# Designing a nanobody against eIF3 subunit K

The target is subunit K of eukaryotic translation initiation factor 3, from a flowering plant.

Target sequence: MGREREPQKPQQQQPPQQQQQQVSYTVDQLVAINPYNPDILSELENNVNEQVSSQTYSLDANLCLLRFYQFEPERMSTQIVARILVKALMAMPAPDFGLCLFLIPERVQMEEQFKTLIVLSHYLEVCLCLCNFSCSNVWSERSFTYLFHLQTGRFRQFWDEAAKSRHIVEAVPGFEQAIQSYAIHLLSLTYQKVPRSVLAEAINVEGLSLDKFLEHLVANSGWILEKGHGKGQLIVLPRKEFNHPELKKNTADGIPLEHITRIFPILG

Its site combines helical surfaces, including Q177 to S188 and F213 to L217, with loop residues such as Q55, S221 and K240. The binder is a nanobody, numbered sequentially rather than by an antibody scheme.

Starting binder: QVQLQESGGGLVQAGGSLRLSCAASGNTLSDYPVGWYRQAPGKEREFVAAIYIYDIPNYADSVKGRFTISRDNAKNTVYLQMNSLKPEDTAVYYCASDRYSYWGQGTQVTVSS

The predicted pose of the binder on its target:
């Protein structure tokens, strides 16, 4: 029964089954013991900052913190909330951004930094819908080309918007690489061989920087380049077993192409 | 339950090379980002390198061109190849992953002049 801190079990209290010397609880254990303890709020905020610095991620701890902010809105740190949302973006295709956003008051969502993050999430979600639609149906070659052009344009819009918001996203190390991994995963599901220009747009790397990027991956990670150099080059991606059920969700199954064009902003 | 184990540190002279390993027991590392971090005495822990799901690397500016992060899925291990080592690379090196929020004891790297 030694407890913990915060346990309020009368006089007795503690997680009775296990006591570490100088007990130290994980965030999950602290929430389980006493979810209403104000000291937990500080620990949850520290946990977010550790996720950023160590490039780790805990959706459950982040959702717990957002729920605390609902009960204690005067203690909300918008910097912490922004970090939670950036980490959730990096978890695409998982639905984590939407889950976090649901717990954030509308007035906070209307702030410019959060509007920007919502726009970024929209571009990534559109790319996912296009990927699911492409994978779930048989299309003429011309329709396939059109769908891929739409997807490439949404990644371009994503990177352009992210560049305008560097101070938000650059505060979280690994953001660029996580989004590049997501983009490459979507391309691996829709292409057997990825054209160089498509890859360049999706990962926001071009020219000599792209050559260096590919050189390292070919040497170290099983990427294969076909056809010479330049614009005719095709890239064969290594097979990965990143099996996320949301990526295969079929909300787009059977959706007509004209319906997709009304959903996605292609009129620009 | 699951732990990350660092190994491969040691004493090496400037200009030399070392290869660090980060191995996981239990679950696979191939589906998650894995990072290397280092802490010199009296300094804060700093980011060194990370590898993402398609083996896309990210490096701190101080190590670009000298260090290479890679992954061996068959061994469930992430490697940090450190070339052209400098005395300022002296630190305890740690690995961490999205899936594991626990830091091990690390592995000491000492670069003599």

All structures and binding effects described here are computed predictions, not experimental measurements. Each variant is made from, and compared with, the best design so far, called the working design.

## 1. S101G

Binder S101, in CDR3, has no steady contact with the target. With glycine here, the model finds the nanobody less likely to bind, so serine stays. The pose shifts, but G101 makes no steady contact either. The contacts do not explain the loss, though glycine may loosen the loop.

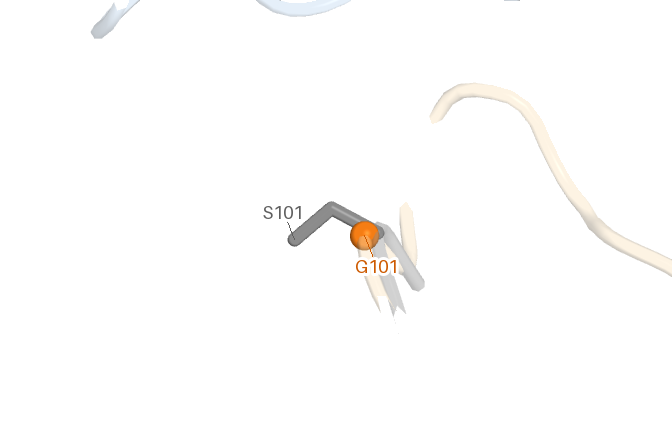
S101G, with the old binder laid onto the new pose, the old side chain gray, the new residue orange and no target residues (blue in these close-ups) near enough to draw. The close-ups each come from a single predicted structure, whose polar contacts are dashed; the text counts only contacts that most of the models share.

## 2. T28N

T28, in CDR1, also lacks a steady partner. Predicted binding is about the same with asparagine, and the change is dropped. N28 does not engage the target, and a new hydrogen bond from binder N58 to target Q55 in the shifted pose brings no net benefit.

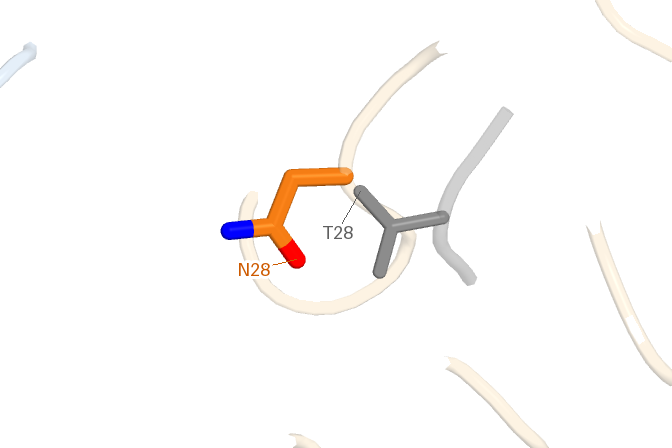
T28N, with no target residue close enough to draw.

## 3. D55E

Binder D55, in CDR2, rests against target S221 and hydrogen bonds to it. The glutamate variant is less likely to bind, by the model, and is set aside. No reliable pose emerges. Since glutamate keeps the charge and adds a methylene, the extra length is the likely difficulty.

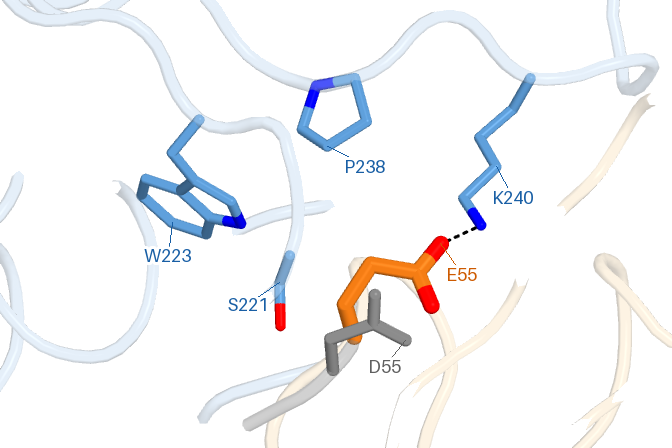
D55E, with target S221, W223, P238 and K240.

## 4. I53Y + D55Q

In CDR2, I53 lies against target S181 and F242 and makes a backbone hydrogen bond to K240, while D55 bonds to S221. Together, these changes leave the binder far less likely to bind in the model, and neither is kept. The pose is uncertain. Both new side chains are larger and may crowd the site, but their effects cannot be separated.

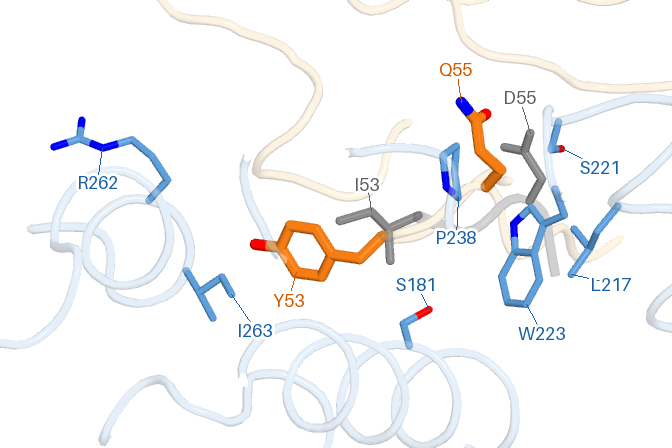
I53Y + D55Q, with target residues including S181, L217, S221 and W223.

## 5. Y100H

Y100, in CDR3, only grazes target T56. Histidine leaves the modelled chance of binding essentially level, so tyrosine remains. H100 has no steady contact. As the pose moves, binder Y37, F47 and Y52 gain packing, while hydrogen bonds to target Q55 and H185 and packing on Q180 disappear. These shifts may roughly cancel.

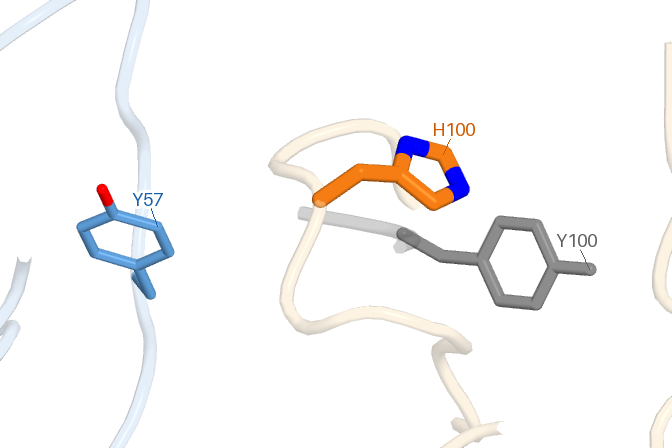
Y100H, with target Y57.

## 6. I56A

Binder I56, in CDR2, nestles among target Q177, Q180, S181, I184 and F213. The model rates the alanine variant far less likely to bind, and isoleucine stays. The complex can no longer be placed with confidence. A methyl group probably cannot fill the space between these helical residues, so much of the nonpolar packing would be lost.

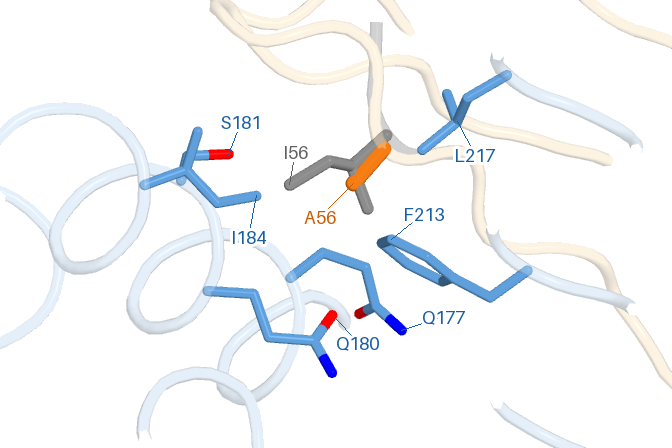
I56A laid onto the earlier design's pose, with target Q177, Q180, S181, I184, F213 and L217.

## 7. Y52W + D55K

In CDR2, Y52 hydrogen bonds to target Q55 and sits against Q177 and A178, while D55 meets S221. Binding becomes far less likely, by the model, and the pair is discarded. There is no dependable pose to inspect. Tryptophan brings a wider ring without the hydroxyl, and lysine is longer and opposite in charge to aspartate; either or both could be responsible.

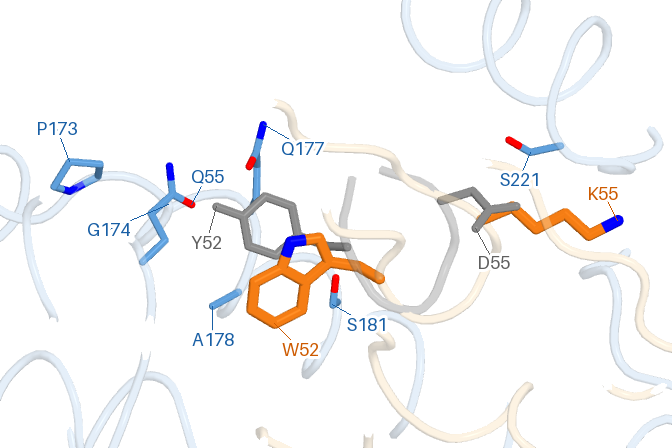
Y52W + D55K, with target residues including Q55, Q177, A178 and S221.

## 8. A96T

A96, at the base of CDR3, makes no lasting target contact. Threonine makes little difference to predicted binding and is not adopted. The pose shifts, yet T96 finds no steady partner, so its added hydroxyl and bulk apparently go unused.

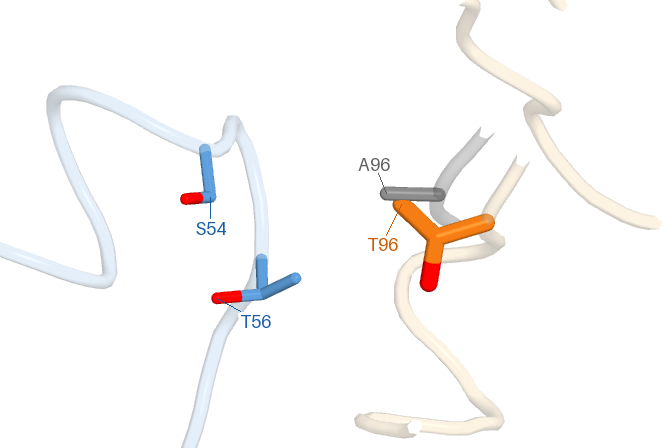
A96T, with target S54 and T56.

## 9. P33R

P33, in CDR1, has no consistent contact with the target. By the model, the arginine variant is more likely to bind, and it becomes the working design.

R33 itself only brushes target Q55. In the shifted pose, binder F47 gains packing on S54, and Y52 on S181. However, hydrogen bonds to target S54, Q55 and H185 are lost, and binder E44 approaches the similarly charged E50. These contacts do not clearly explain the gain; replacing a rigid proline may let the loops settle differently.

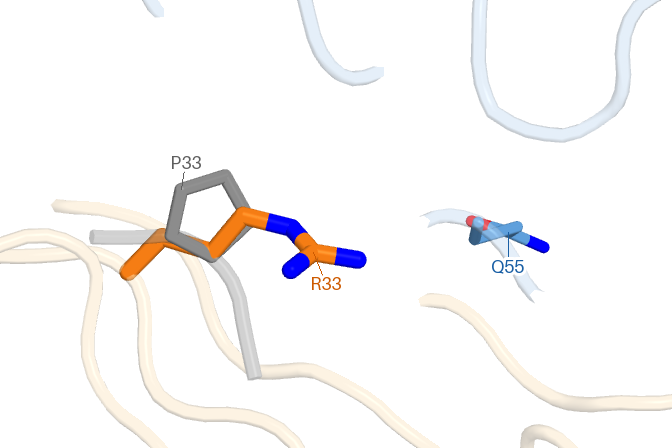
P33R, with target Q55.

## 10. Y52N

Binder Y52 now lies against target Q177, A178 and S181. Asparagine makes the nanobody far less likely to bind, according to the model, so tyrosine is retained. No trustworthy pose is found. Y52 has already lost its hydrogen bond to Q55 in the working design, which suggests that what matters is the ring's broad contact with the helix.

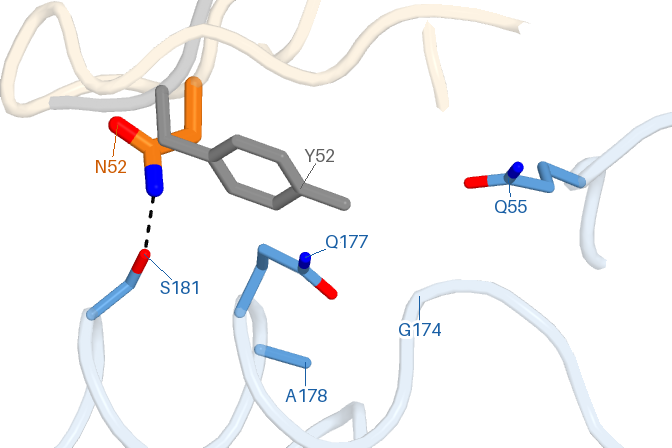
Y52N, with target Q55, G174, Q177, A178 and S181.

## 11. D31E

D31, in CDR1, leans on target F242. The model sees the glutamate variant as about equally likely to bind, and the working design stands. In a shifted pose, E31 keeps the F242 contact but brings its negative charge near target E241. A longer acid seems to offer nothing beside this acidic neighbour.

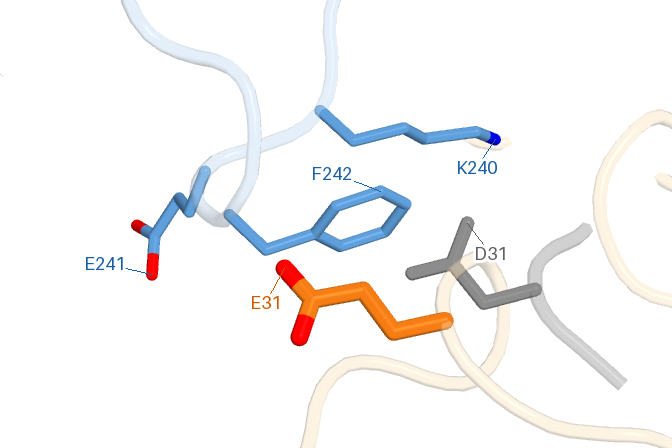
D31E, with target K240, E241 and F242.

## 12. D55H

Binder D55 still touches and hydrogen bonds to target S221. Histidine lowers the modelled likelihood of binding and is not kept. H55 touches S221 without the hydrogen bond. Binder P57 gains contact with H216, but I53 and Y54 both lose F242. As with glutamate, a larger side chain seems to fit poorly, here perhaps displacing the loop.

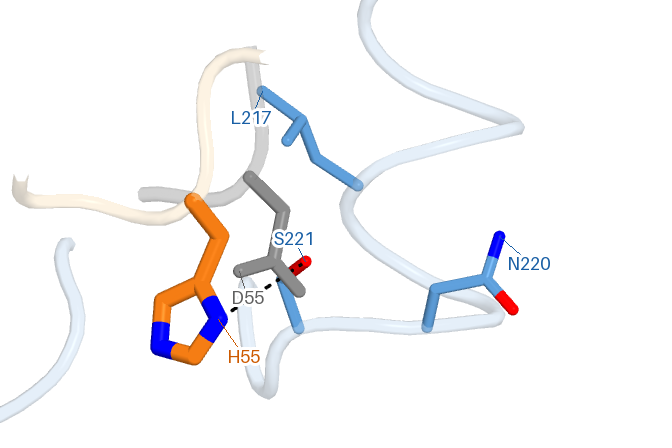
D55H, with target L217, N220 and S221.

## 13. D31N

This change returns to binder D31 and its contact with target F242. The resulting nanobody is more likely to bind, by the model, and takes over as the working design, carrying R33 with it.

N31 preserves the F242 contact, while the adjusted pose brings binder I53 against K240 and I56 against L217. Asparagine is nearly the size of aspartate but neutral. Since glutamate gave no gain, the likely benefit is removing negative charge near target E241.

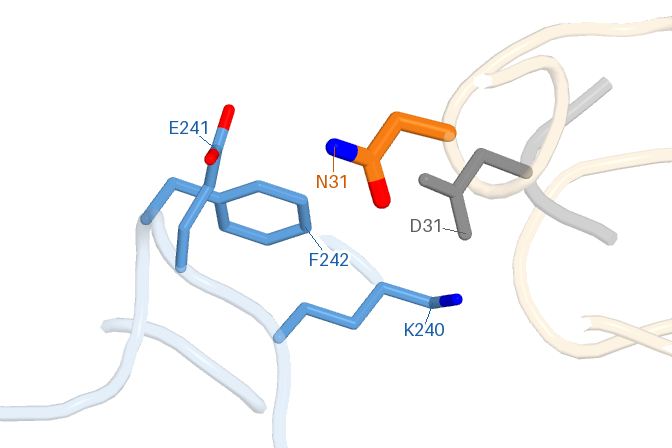
D31N, with target K240, E241 and F242.

## 14. D55G + P57I

In CDR2, D55 holds its hydrogen bond to target S221, and P57 barely reaches Q177. The model judges this pair more likely to bind, and both changes join the working design.

G55 lightly touches target H216, L217 and S221, and I57 skims Q177 and H216. Binder I53 makes a backbone hydrogen bond to K240, Y54 bonds to H185, and I56 packs on Q177, although some packing on L237, K240 and F242 is lost. The S221 hydrogen bond is evidently dispensable here. Adding glycine and removing proline may let CDR2 seat better, but neither change is tested alone.

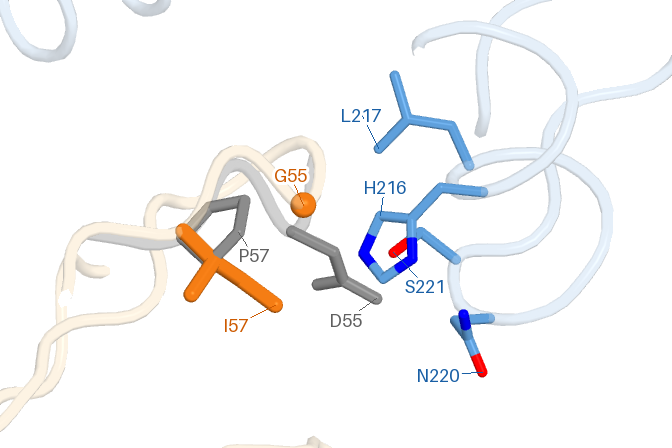
D55G + P57I, with target H216, L217, N220 and S221.

## The resulting design

The best design overall carries D31N + P33R + D55G + P57I. By the model, it is far more likely to bind than the starting nanobody, and its interface is predicted with confidence.

Final binder: QVQLQESGGGLVQAGGSLRLSCAASGNTLSNYRVGWYRQAPGKEREFVAAIYIYGIINYADSVKGRFTISRDNAKNTVYLQMNSLKPEDTAVYYCASDRYSYWGQGTQVTVSS

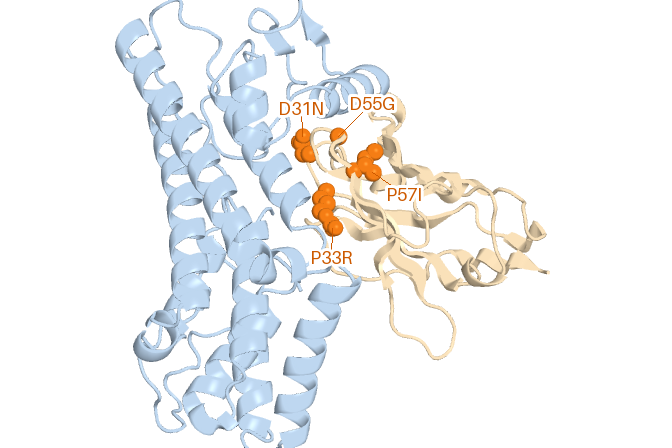
The whole final complex, with the target pale blue, the binder pale orange and side chains that differ from the start as orange spheres.

## What this target wants from a binder

The predictions favor an interface centred on CDR2. Binder position 52 suits tyrosine, lying along target Q177, A178 and S181. Position 56 suits a substantial nonpolar side chain, isoleucine, against I184, F213 and their neighbours. Binder Y54, never varied, packs on I184 and P238 and hydrogen bonds to H185 and S188, while the backbone at I53 bonds to K240. Framework Y37, F47 and W103 cover target S54 to T56.

Around this core, the predictions favor a neutral amide at binder position 31, which in the final design bonds to the backbone of target E241. They also favor arginine at 33, for unclear reasons, and glycine at 55 paired with isoleucine at 57. They argue against shrinking 52 or 56, enlarging 55, keeping an acid at 31, or placing glycine at 101.